Designing an antibody against a deaminase

The antibody covers a patch of the deaminase where a loop rich in acidic residues runs beside a helix bearing charged and hydrophobic side chains. The binder is an Fv, the paired heavy-chain and light-chain variable domains. All structures and binding effects described here are computed, with none measured.

Target sequence, possibly a single domain: METISTNKAPKAIGPYSQAVKVNSFIFTSGQIPLTKDGELIDGNIKEQTEQVFKNLIAVLEAEQLTLNDVVKVTVYLKDMNEFQEMNEVYATYFKEHKPARSTVEVARLPKDVKVEIEMIAFKSE

Starting antibody: VH: QVQLVQSGAEVKKPGASVKVSCKASGYNIKNHLTHWVRQAPGQGLEWMGWINLLYGKENYAQKVQGRVTMTADTSTSTAYMDLRSLRSDDTAVYYCARLSAKGGMDVWGQGTTVTVSS VL: DIVMTQTPLSLSVTPGQPASISCKSSQSVYLSKYFTELYWYLQKPGQPPQLLIYEASKRFSGVPDRFSGSGSGTDFTLKISRVEAEDVGIYYCMQSLDSPYTFGQGTKVEIK

Here is the predicted structure of the unmutated complex.
């Protein structure tokens, strides 16, 4: 198992890695809307979703991967009523390539953010 | 209303220190980086560094590394920039600025003129 | 350090005419293929800088649509489609990809 890190996404500040690679699979940690310098984006659901994608893309690029290599996405929302606006942003990143997806509402997210997203990618030869 | 208000102008001699304050209102300073940027007379903008209160981290420009300390007091919502061992080429207007949710510095203090003269 | 080079350093523009400012970085300021750490500021006389453009091409809230940003990688442009008297000041590009964050030298825009 190989750990993955980049300075282009928020640093891991606890007992976790930004991502791990096992065989050809990459598993990202859930990303919340922090900037690479650790600023919390306390904007609306669209602004928060944009930052989360910015972070996930940076983590994938540390392994020379793009969103086209993603096979599973899990979206955690504080409020399912904000699903449509989150999905509008999501759709700009997954236009042609559409990975499997789960979306759930949760009681609370770290730092009381509105959204957290994690991804599983596959690095083909 | 989001606002940054800085301390007043300072006149200093070479070798002294200056501490500029930057009081934030209308937002939680723990959630935004506070940047410091200076501008020498007739010159462009020079980034000095930022402080991240959420993680307790600082990042300083190498040109001022070792002479600058950036701190904050969250109970008074006030950031501070302390520049030591002043030289005549430290004469500048010093700005604090907030990094926006969209990136970039969207709110700036009014500036603090620091004059270093022998 | 990433060096930001602006051209021209000074513009004198007839009111209502277009203006164009170039900013070149010494290395790419892409965070990713989707995100660029490039910003434009206007400093009006006697005022602190104000944010105009974020992420190379996006107008900040309240910025008139006569301002537009474009470019990619290392070459960026700020355009003012019709310069007005209130647009007078010094324009700066900035990168925030790597520390230290760096500004261009500034472009002074004046009305003639």
């Amino acid at each position: 198992m190989e750990t993955i890190s980049t300075n282009k996404a928020p640093k891991a500040i606890g007992p976790y890695s930004q991502a791990v690679k096992v065989n050809s699979f990459i598993f990202t940690s859930g990303q919340i809307p922090l900037t690479k310098d650790g600023e919390l984006i306390d904007g609306n659901i669209k602004e928060q979703t944009e930052q989360v994608f910015k972070n996930l893309i940076a983590v994938l690029e540390a392994e020379q991967l793009t969103l086209n290599d993603v096979v599973k996405v899990t979206v955690y929302l504080k409020d399912m009523n904000e699903f449509q606006e989150m999905n509008e942003v999501y759709a700009t990143y997954f236009k042609e390539h559409k990975p499997a997806r789960s979306t759930v509402e949760v009681a609370r997210l770290p730092k009381d953010v509105k959204v957290e997203i994690e991804m599983i990618a596959f690095k083909s030869e | 209303q989001v606002q940054l208000v800085q301390s007043g102008a300072e006149v200093k001699k070479p070798g002294a220190s200056v501490k500029v304050s930057c009081k934030a209102s209308g937002y939680n300073i723990k959630n935004h980086l506070t940047h410091w940027v200076r501008q020498a007379p007739g010159q462009g903008l020079e980034w000095m560094g930022w402080i991240n209160l959420l993680y307790g981290k600082e990042n300083y420009a190498q040109k001022v590394q070792g002479r600058v300390t950036m701190t904050a007091d969250t109970s008074t919502s006030t950031a501070y920039m302390d520049l030591r061992s002043l030289r005549s080429d430290d004469t500048a207007v010093y700005y604090c600025a907030r990094l926006s949710a969209k990136g970039g510095m969207d709110v700036w203090g009014q500036g603090t003129t620091v004059t270093v003269s022998s | 350090d990433i060096v930001m080079t602006q051209t021209p350093l000074s513009l004198s523009v007839t009111p209502g005419q277009p203006a164009s400012i170039s900013c070149k970085s010494s290395q790419s300021v892409y965070l990713s293929k989707y995100f660029t750490e490039l910003y434009w500021y206007l400093q009006k006389p006697g005022q602190p800088p104000q944010l105009l453009i974020y992420e190379a091409s996006k107008r900040f809230s309240g910025v008139p649509d006569r301002f537009s940003g474009s470019g990619s990688g290392t070459d960026f442009t700020l355009k003012i489609s019709r310069v007005e008297a209130e647009d007078v000041g010094i324009y700066y590009c900035m990168q925030s990809l790597d520390s230290p964050y760096t500004f261009g030298q500034g472009t002074k825009v004046e009305i003639k």

Numbering is sequential along each chain and follows no antibody scheme. At the start, the heavy chain lies mainly along target Asp37 to Ile41, while the light chain reaches target Lys36, Lys54, Ile57 and Tyr93. Each trial alters the parent sequence, the best design so far, and its replacements carry forward only if they improve on it.

1. What happens when heavy-chain Asn31Tyr joins light-chain Leu31Asp, Ser96Asn and Tyr101Ala? Prediction: a large loss of affinity is expected. In the parent sequence, heavy-chain Asn31 pairs backbones with target Leu40, light-chain Leu31 rests against target lysines, and light-chain Ser96 and Tyr101 hydrogen-bond to target Lys36 and Asp37, respectively. The variant cannot be placed reliably on the target, so which of these contacts fail is unknown.

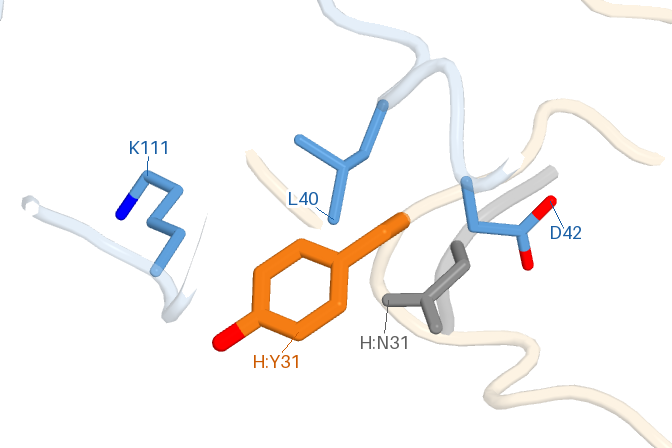
Heavy-chain Asn31Tyr near target Leu40, Asp42 and Lys111, with the old side chain gray, the new one orange and target residues blue. These views use one predicted model apiece and draw its polar contacts as dashes; the discussion ignores those that don't recur across predictions.

2. What does light-chain Leu31Asp do alone? Prediction: computed affinity falls sharply. The leucine lies against target Lys8, Lys36 and Lys54. An acid might seem a natural partner, but lysines also have long hydrocarbon stems, and in this sequence packing against them may matter more than charge. No dependable bound structure emerges to confirm this.

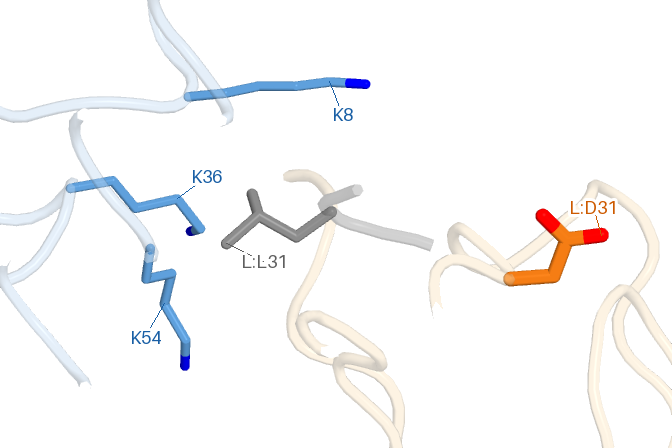
Light-chain Leu31Asp, overlaid on the parent pose, with target Lys8, Lys36 and Lys54.

3. How does heavy-chain Asn31Asp fare with light-chain Lys33Glu, Ser96Tyr and Tyr101Lys? Prediction: the set is expected to enhance affinity greatly, and it becomes the parent sequence. Heavy-chain Asp31 keeps the backbone pairing with target Leu40 and adds a salt bridge to target Lys111. Light-chain Glu33 makes a backbone hydrogen bond to target Glu61, which the lysine only grazes. Light-chain Tyr96 retains the backbone bond to target Lys36 and also hydrogen-bonds to target Glu39. Light-chain Lys101 turns a hydrogen bond with target Asp37 into a salt bridge, despite lying near target Lys36. A better match to the acidic loop plausibly helps, though no single replacement can be credited.

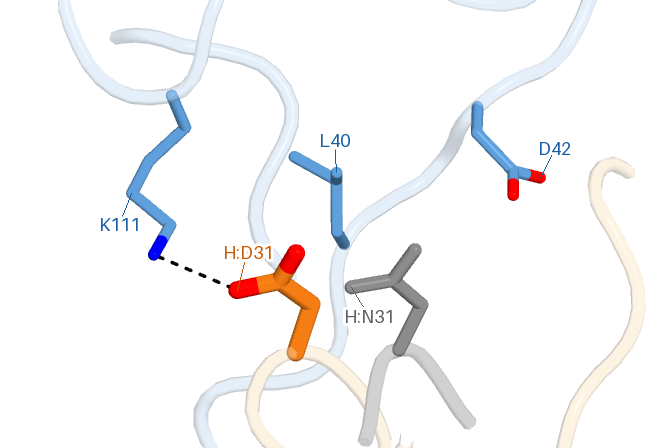
Heavy-chain Asn31Asp with target Leu40, Asp42 and Lys111.

4. What follows from heavy-chain Asp31Tyr, Tyr55Phe and Ala101Tyr plus light-chain Glu33Pro? Prediction: this is a far poorer predicted binder. Heavy-chain position 31 gives up the charge that pairs with target Lys111, and position 55 loses its hydroxyl near target Lys11. A bulky ring replaces the alanine against target Glu47, while proline constrains a backbone that bonds to target Glu61. With no trustworthy pose, any of these could be responsible.

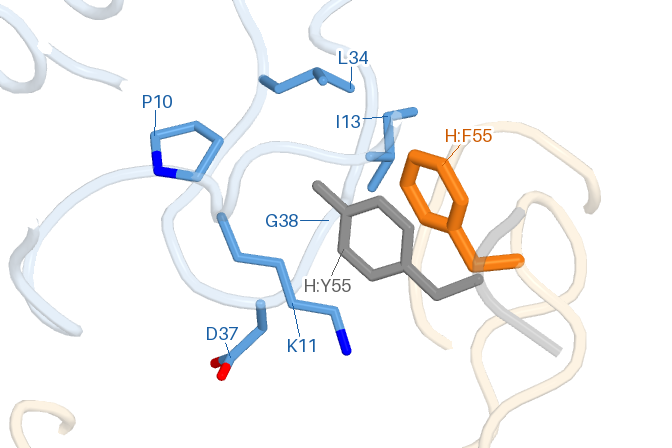
Heavy-chain Tyr55Phe with target Pro10, Lys11, Ile13 and Gly38.

5. Does heavy-chain Asp106Tyr, in the third heavy-chain binding loop, make a difference? Prediction: modelled affinity rises, and the replacement enters the parent sequence. Neither side chain touches the target consistently, although heavy-chain His32 now rests against target Asp42. The effect is presumably indirect, and the contacts do not establish its cause.

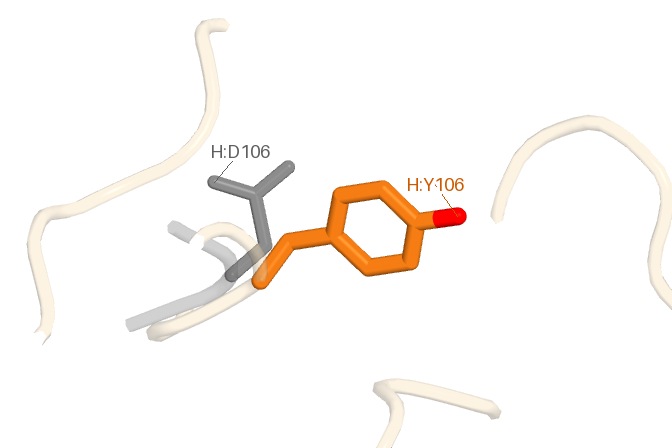
Heavy-chain Asp106Tyr, with no target residue near enough to draw.

6. What about heavy-chain Tyr55Phe with light-chain Leu31Glu, Phe35Glu and Lys58Arg? Prediction: the variant is expected to be a weaker binder. The antibody shifts, and heavy-chain Phe55 touches a broader patch around target Ile13 and Gly38. Light-chain Glu31, however, loses the leucine's packing against lysines. Light-chain Glu35 trades aromatic contact with target Glu50, Lys54 and Tyr93 for a salt bridge to that lysine, close to the like-charged Glu50. The salt bridge from light-chain position 58 moves from target Glu50 to Glu47. The lost packing may outweigh the new contacts.

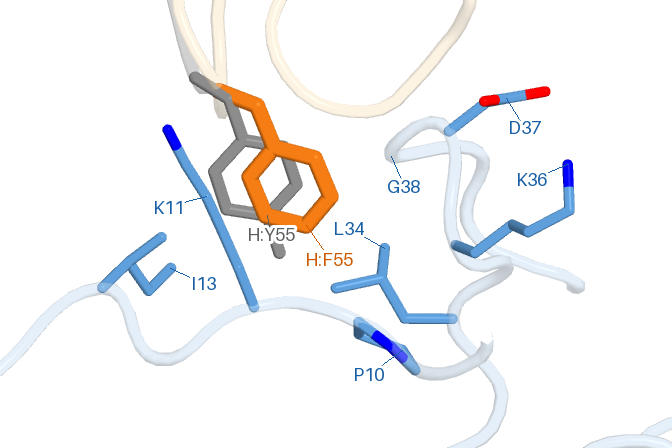
Heavy-chain Tyr55Phe, with the parent overlaid on the new pose, near target Pro10, Lys11, Ile13 and Gly38.

7. How does the acidic loop receive heavy-chain Leu99Arg? Prediction: a large computed loss of affinity. Leucine sits against target Glu39. Arginine extends to target Thr35 and Ile41 as well, but forms no salt bridge with that glutamate and approaches the positive target Lys54. Heavy-chain His32 also lets go of target Asp42. Repulsion and extra bulk are plausible causes.

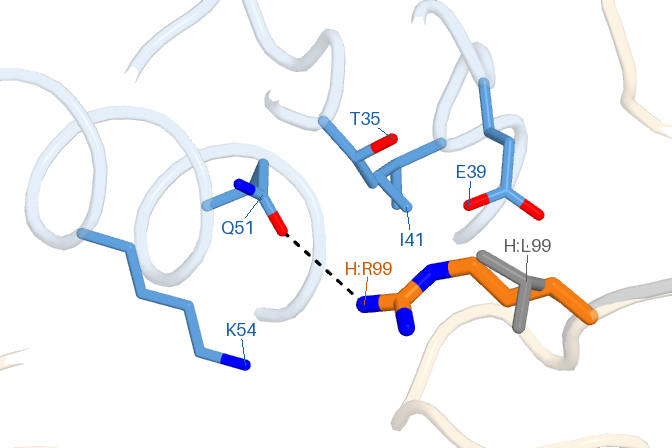
Heavy-chain Leu99Arg with target Thr35, Glu39, Ile41, Gln51 and Lys54.

8. What comes of heavy-chain Leu33Tyr and Leu99Tyr with light-chain Tyr34Asn and Glu37Gly? Prediction: they are expected to reduce affinity severely. Both leucines lie against the acidic loop, where larger rings may not fit. The light chain meanwhile loses a ring that covers target Ile57 and Tyr93, and an acid that pairs with target Lys54. How the variant would sit is unresolved.

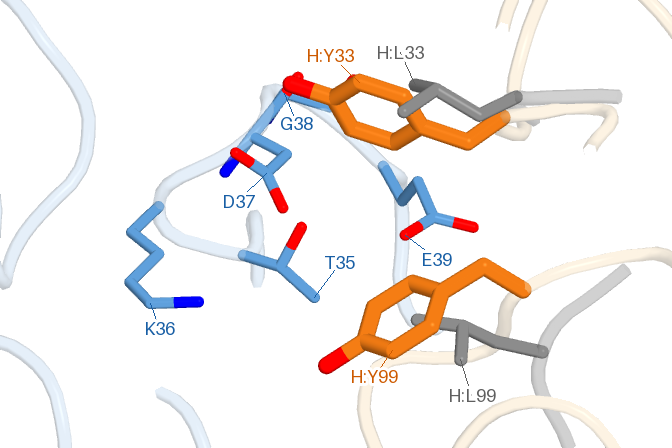
Heavy-chain Leu33Tyr and Leu99Tyr, overlaid on the parent pose, beside target Thr35 through Glu39.

9. What is the effect of light-chain Glu37Gln alone? Prediction: modelled affinity falls steeply. Glutamate forms a salt bridge with target Lys54, and glutamine keeps nearly the same shape without the charge. Although the variant has no reliable pose, so small a change suggests that the charge itself matters.

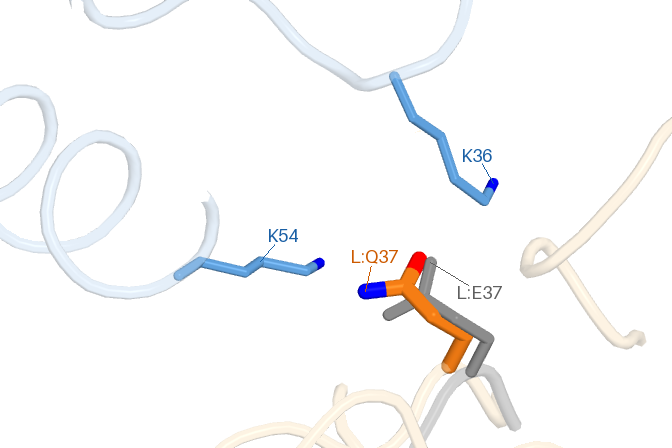
Light-chain Glu37Gln, overlaid on the parent pose, with target Lys36 and Lys54.

10. Where does heavy-chain Ser100Gly lead alongside light-chain Tyr30Asp, Leu31Asp and Glu33Pro? Prediction: computed affinity is about unchanged, so the parent sequence stays. Light-chain positions 30 and 33 lose their hydrogen bonds to target Glu61, and heavy-chain position 100 remains peripheral. In a shifted pose, light-chain Asp31 lies against target Lys54 and forms a salt bridge with it, perhaps compensating. The cost of this aspartate in trial 2 therefore seems to depend on the surrounding sequence.

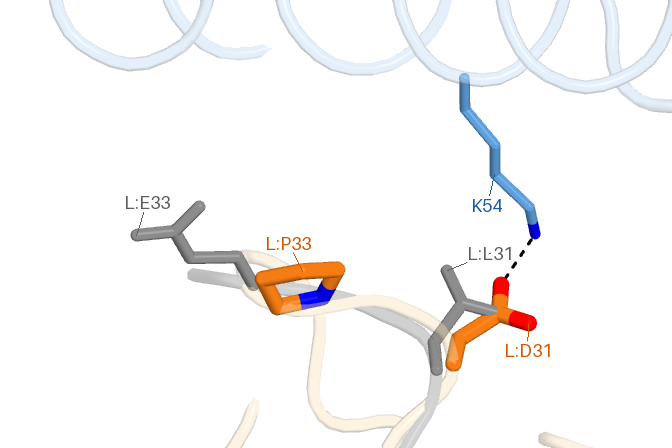
Light-chain Leu31Asp and Glu33Pro, with the parent overlaid on the new pose, and target Lys54.

11. How do heavy-chain Tyr27Ile and Leu99Ile combine with light-chain Ser32Gly and Phe35Val? Prediction: a much weaker binder is expected. Heavy-chain Ile27 loses a glancing contact with target Asp42, and Ile99 lacks the leucine's contact with target Glu39. Light-chain Gly32 leaves target Ala58, while light-chain Val35 meets target Glu47 and Glu50 but no longer Lys54 or Tyr93. The antibody shifts and loses its hydrogen bonds to target Leu40, suggesting that the original shapes help hold it in register.

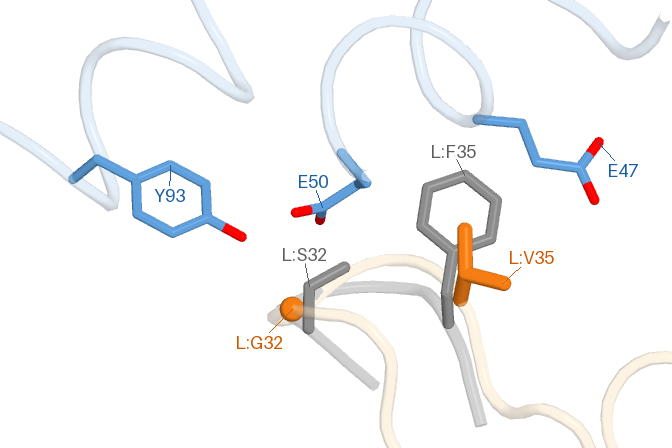
Light-chain Phe35Val and Ser32Gly, with the parent overlaid on the new pose, near target Glu47, Glu50 and Tyr93.

12. What if heavy-chain Asp31Gly, Tyr55Trp and Ser100Asp accompany light-chain Tyr34Val? Prediction: expected affinity falls a long way. Heavy-chain Gly31 keeps the backbone bond to target Leu40 but not the packing, and heavy-chain Asp100 brings a negative charge near target Glu39. Light-chain Val34 still touches target Ile57 but misses Tyr93. Heavy-chain Trp55 spreads onto target Pro10, Lys36 and Asp37, apparently without offsetting these changes.

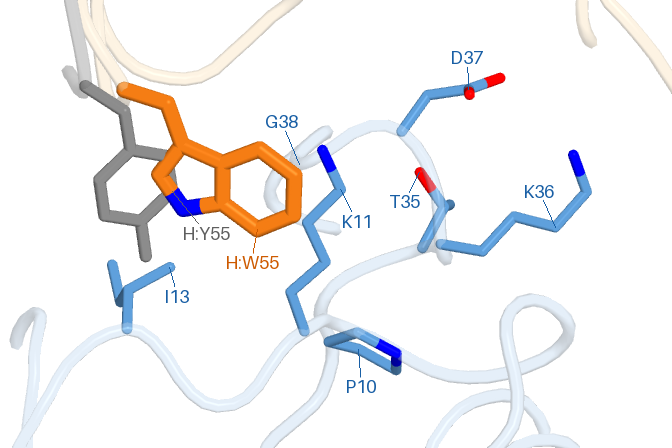
Heavy-chain Tyr55Trp with target Pro10, Ile13, Lys36, Asp37 and Gly38.

13. What does light-chain Tyr34Leu do by itself? Prediction: it gives a much poorer predicted binder. Tyrosine lies across target Ile57 and Tyr93, whereas leucine only brushes the isoleucine. Farther away, heavy-chain Lys102 loses its salt bridge to target Glu47. Hydrophobicity alone seems insufficient here, and a need for the ring's reach would also fit the asparagine and valine variants.

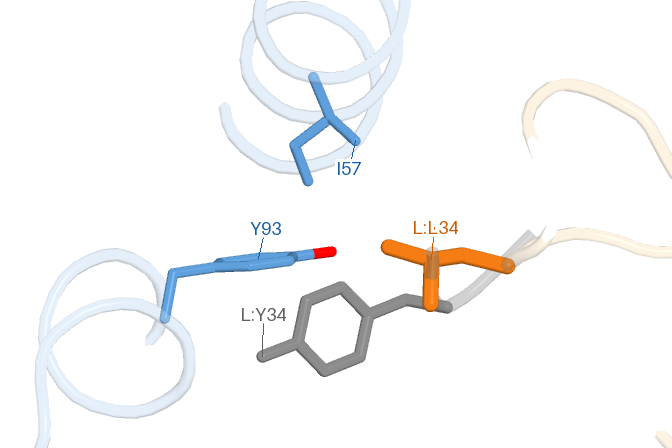
Light-chain Tyr34Leu with target Ile57 and Tyr93.

14. How does heavy-chain Leu33Trp fare with light-chain Tyr30Lys, Leu31Tyr and Phe35Met? Prediction: a large modelled loss of affinity. Bigger rings replace leucines that fit against target Asp37 and Glu39 and against the target lysines. The light chain also gives up the tyrosine bonded to target Glu61 and the phenylalanine beside target Tyr93. Crowding and lost aromatic contact are possible reasons, but the bound arrangement is too uncertain to tell.

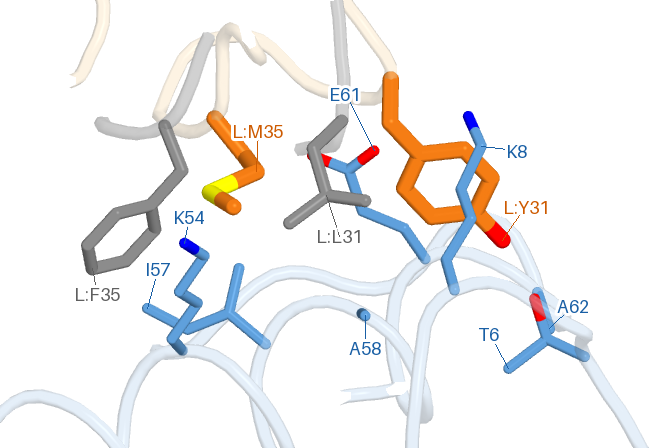
Light-chain Leu31Tyr and Phe35Met, overlaid on the parent pose, with target Lys8, Lys54, Ile57 and Glu61.

15. What results from heavy-chain Asn52Asp, Leu99Ser and Ala101Ser with light-chain Ser32Thr? Prediction: the set is expected to reduce affinity greatly. Heavy-chain Asn52 hydrogen-bonds to the backbone of target Asp37, where an acid may be repelled. Serines replace the leucine against target Glu39 and the alanine skimming target Ile41, and threonine adds bulk beside target Ala58. No convincing pose separates these effects.

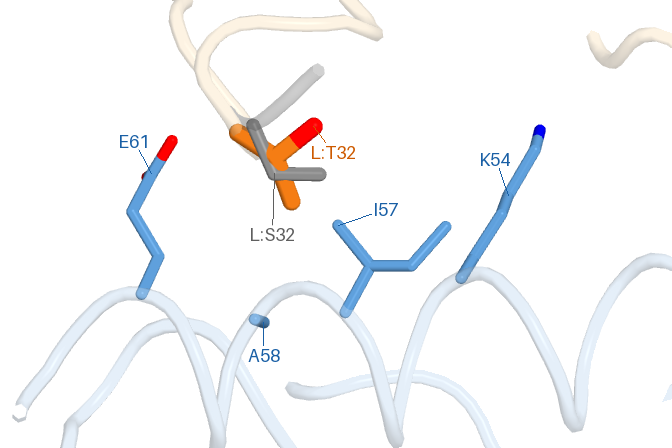
Light-chain Ser32Thr with target Lys54, Ile57, Ala58 and Glu61.

16. What do heavy-chain His32Arg and Leu99Asn do with light-chain Glu33Asp and Phe35Tyr? Prediction: computed affinity falls sharply. Heavy-chain His32 hydrogen-bonds to target Leu40 and Asp42, a fit the longer arginine may not reproduce, and heavy-chain position 99 turns polar beside target Glu39. The light-chain replacements, near target Glu61 and Tyr93, look milder, but without a credible bound structure they cannot be ruled out.

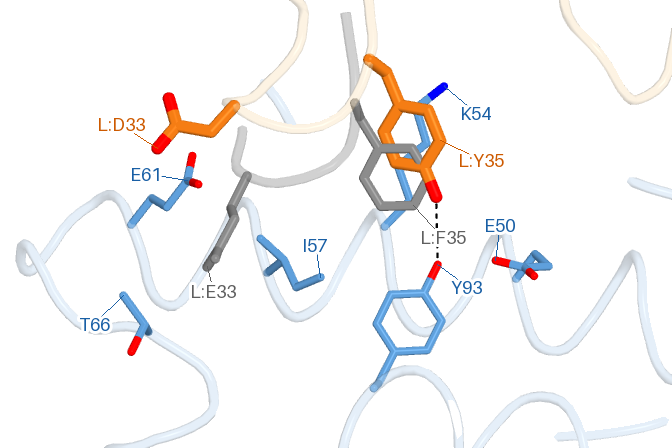
Light-chain Phe35Tyr and Glu33Asp with target Glu50, Lys54, Glu61 and Tyr93.

The best design comes from trial 5 and carries heavy-chain Asn31Asp and Asp106Tyr with light-chain Lys33Glu, Ser96Tyr and Tyr101Lys. It is a far better predicted binder than the starting antibody, though confidence in its modelled interface is moderate.

Final antibody: VH: QVQLVQSGAEVKKPGASVKVSCKASGYNIKDHLTHWVRQAPGQGLEWMGWINLLYGKENYAQKVQGRVTMTADTSTSTAYMDLRSLRSDDTAVYYCARLSAKGGMYVWGQGTTVTVSS VL: DIVMTQTPLSLSVTPGQPASISCKSSQSVYLSEYFTELYWYLQKPGQPPQLLIYEASKRFSGVPDRFSGSGSGTDFTLKISRVEAEDVGIYYCMQYLDSPKTFGQGTKVEIK

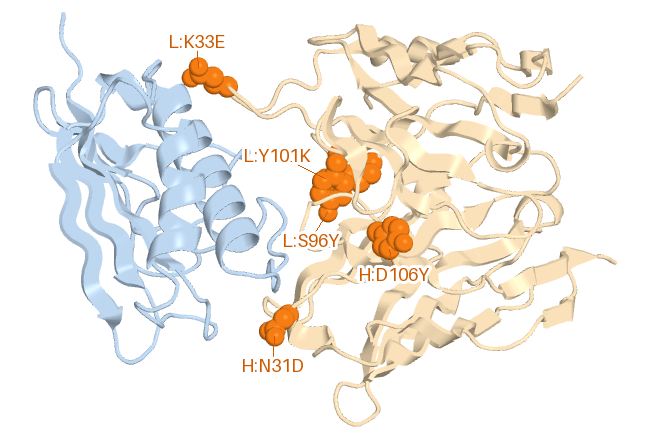
The whole final complex, with the target pale blue, the binder pale orange and side chains that differ from the start as orange spheres.

On the helical side of the site, the predictions favor a ring at light-chain Tyr34 to span target Ile57 and Tyr93, and a negative charge at light-chain Glu37 facing target Lys54. Single replacements support both. They also support light-chain Leu31 against the target lysines, although aspartate is tolerated there in one combination. Light-chain Phe35 appears worth keeping, on evidence from combined replacements only.

Along the acidic loop, the predictions favor leucines at heavy-chain positions 33 and 99, with hydrogen bonds from heavy-chain Asp31, His32 and Asn52. Light-chain Tyr96 and Lys101 supply partners for target Glu39 and Asp37, though most of these loop contacts are tested only in groups. Tyrosine is preferred to aspartate at heavy-chain position 106 despite making no steady contact. The predictions argue against arginine at heavy-chain position 99, neutralizing light-chain Glu37, and shrinking the aromatic side chains that cover target Tyr93.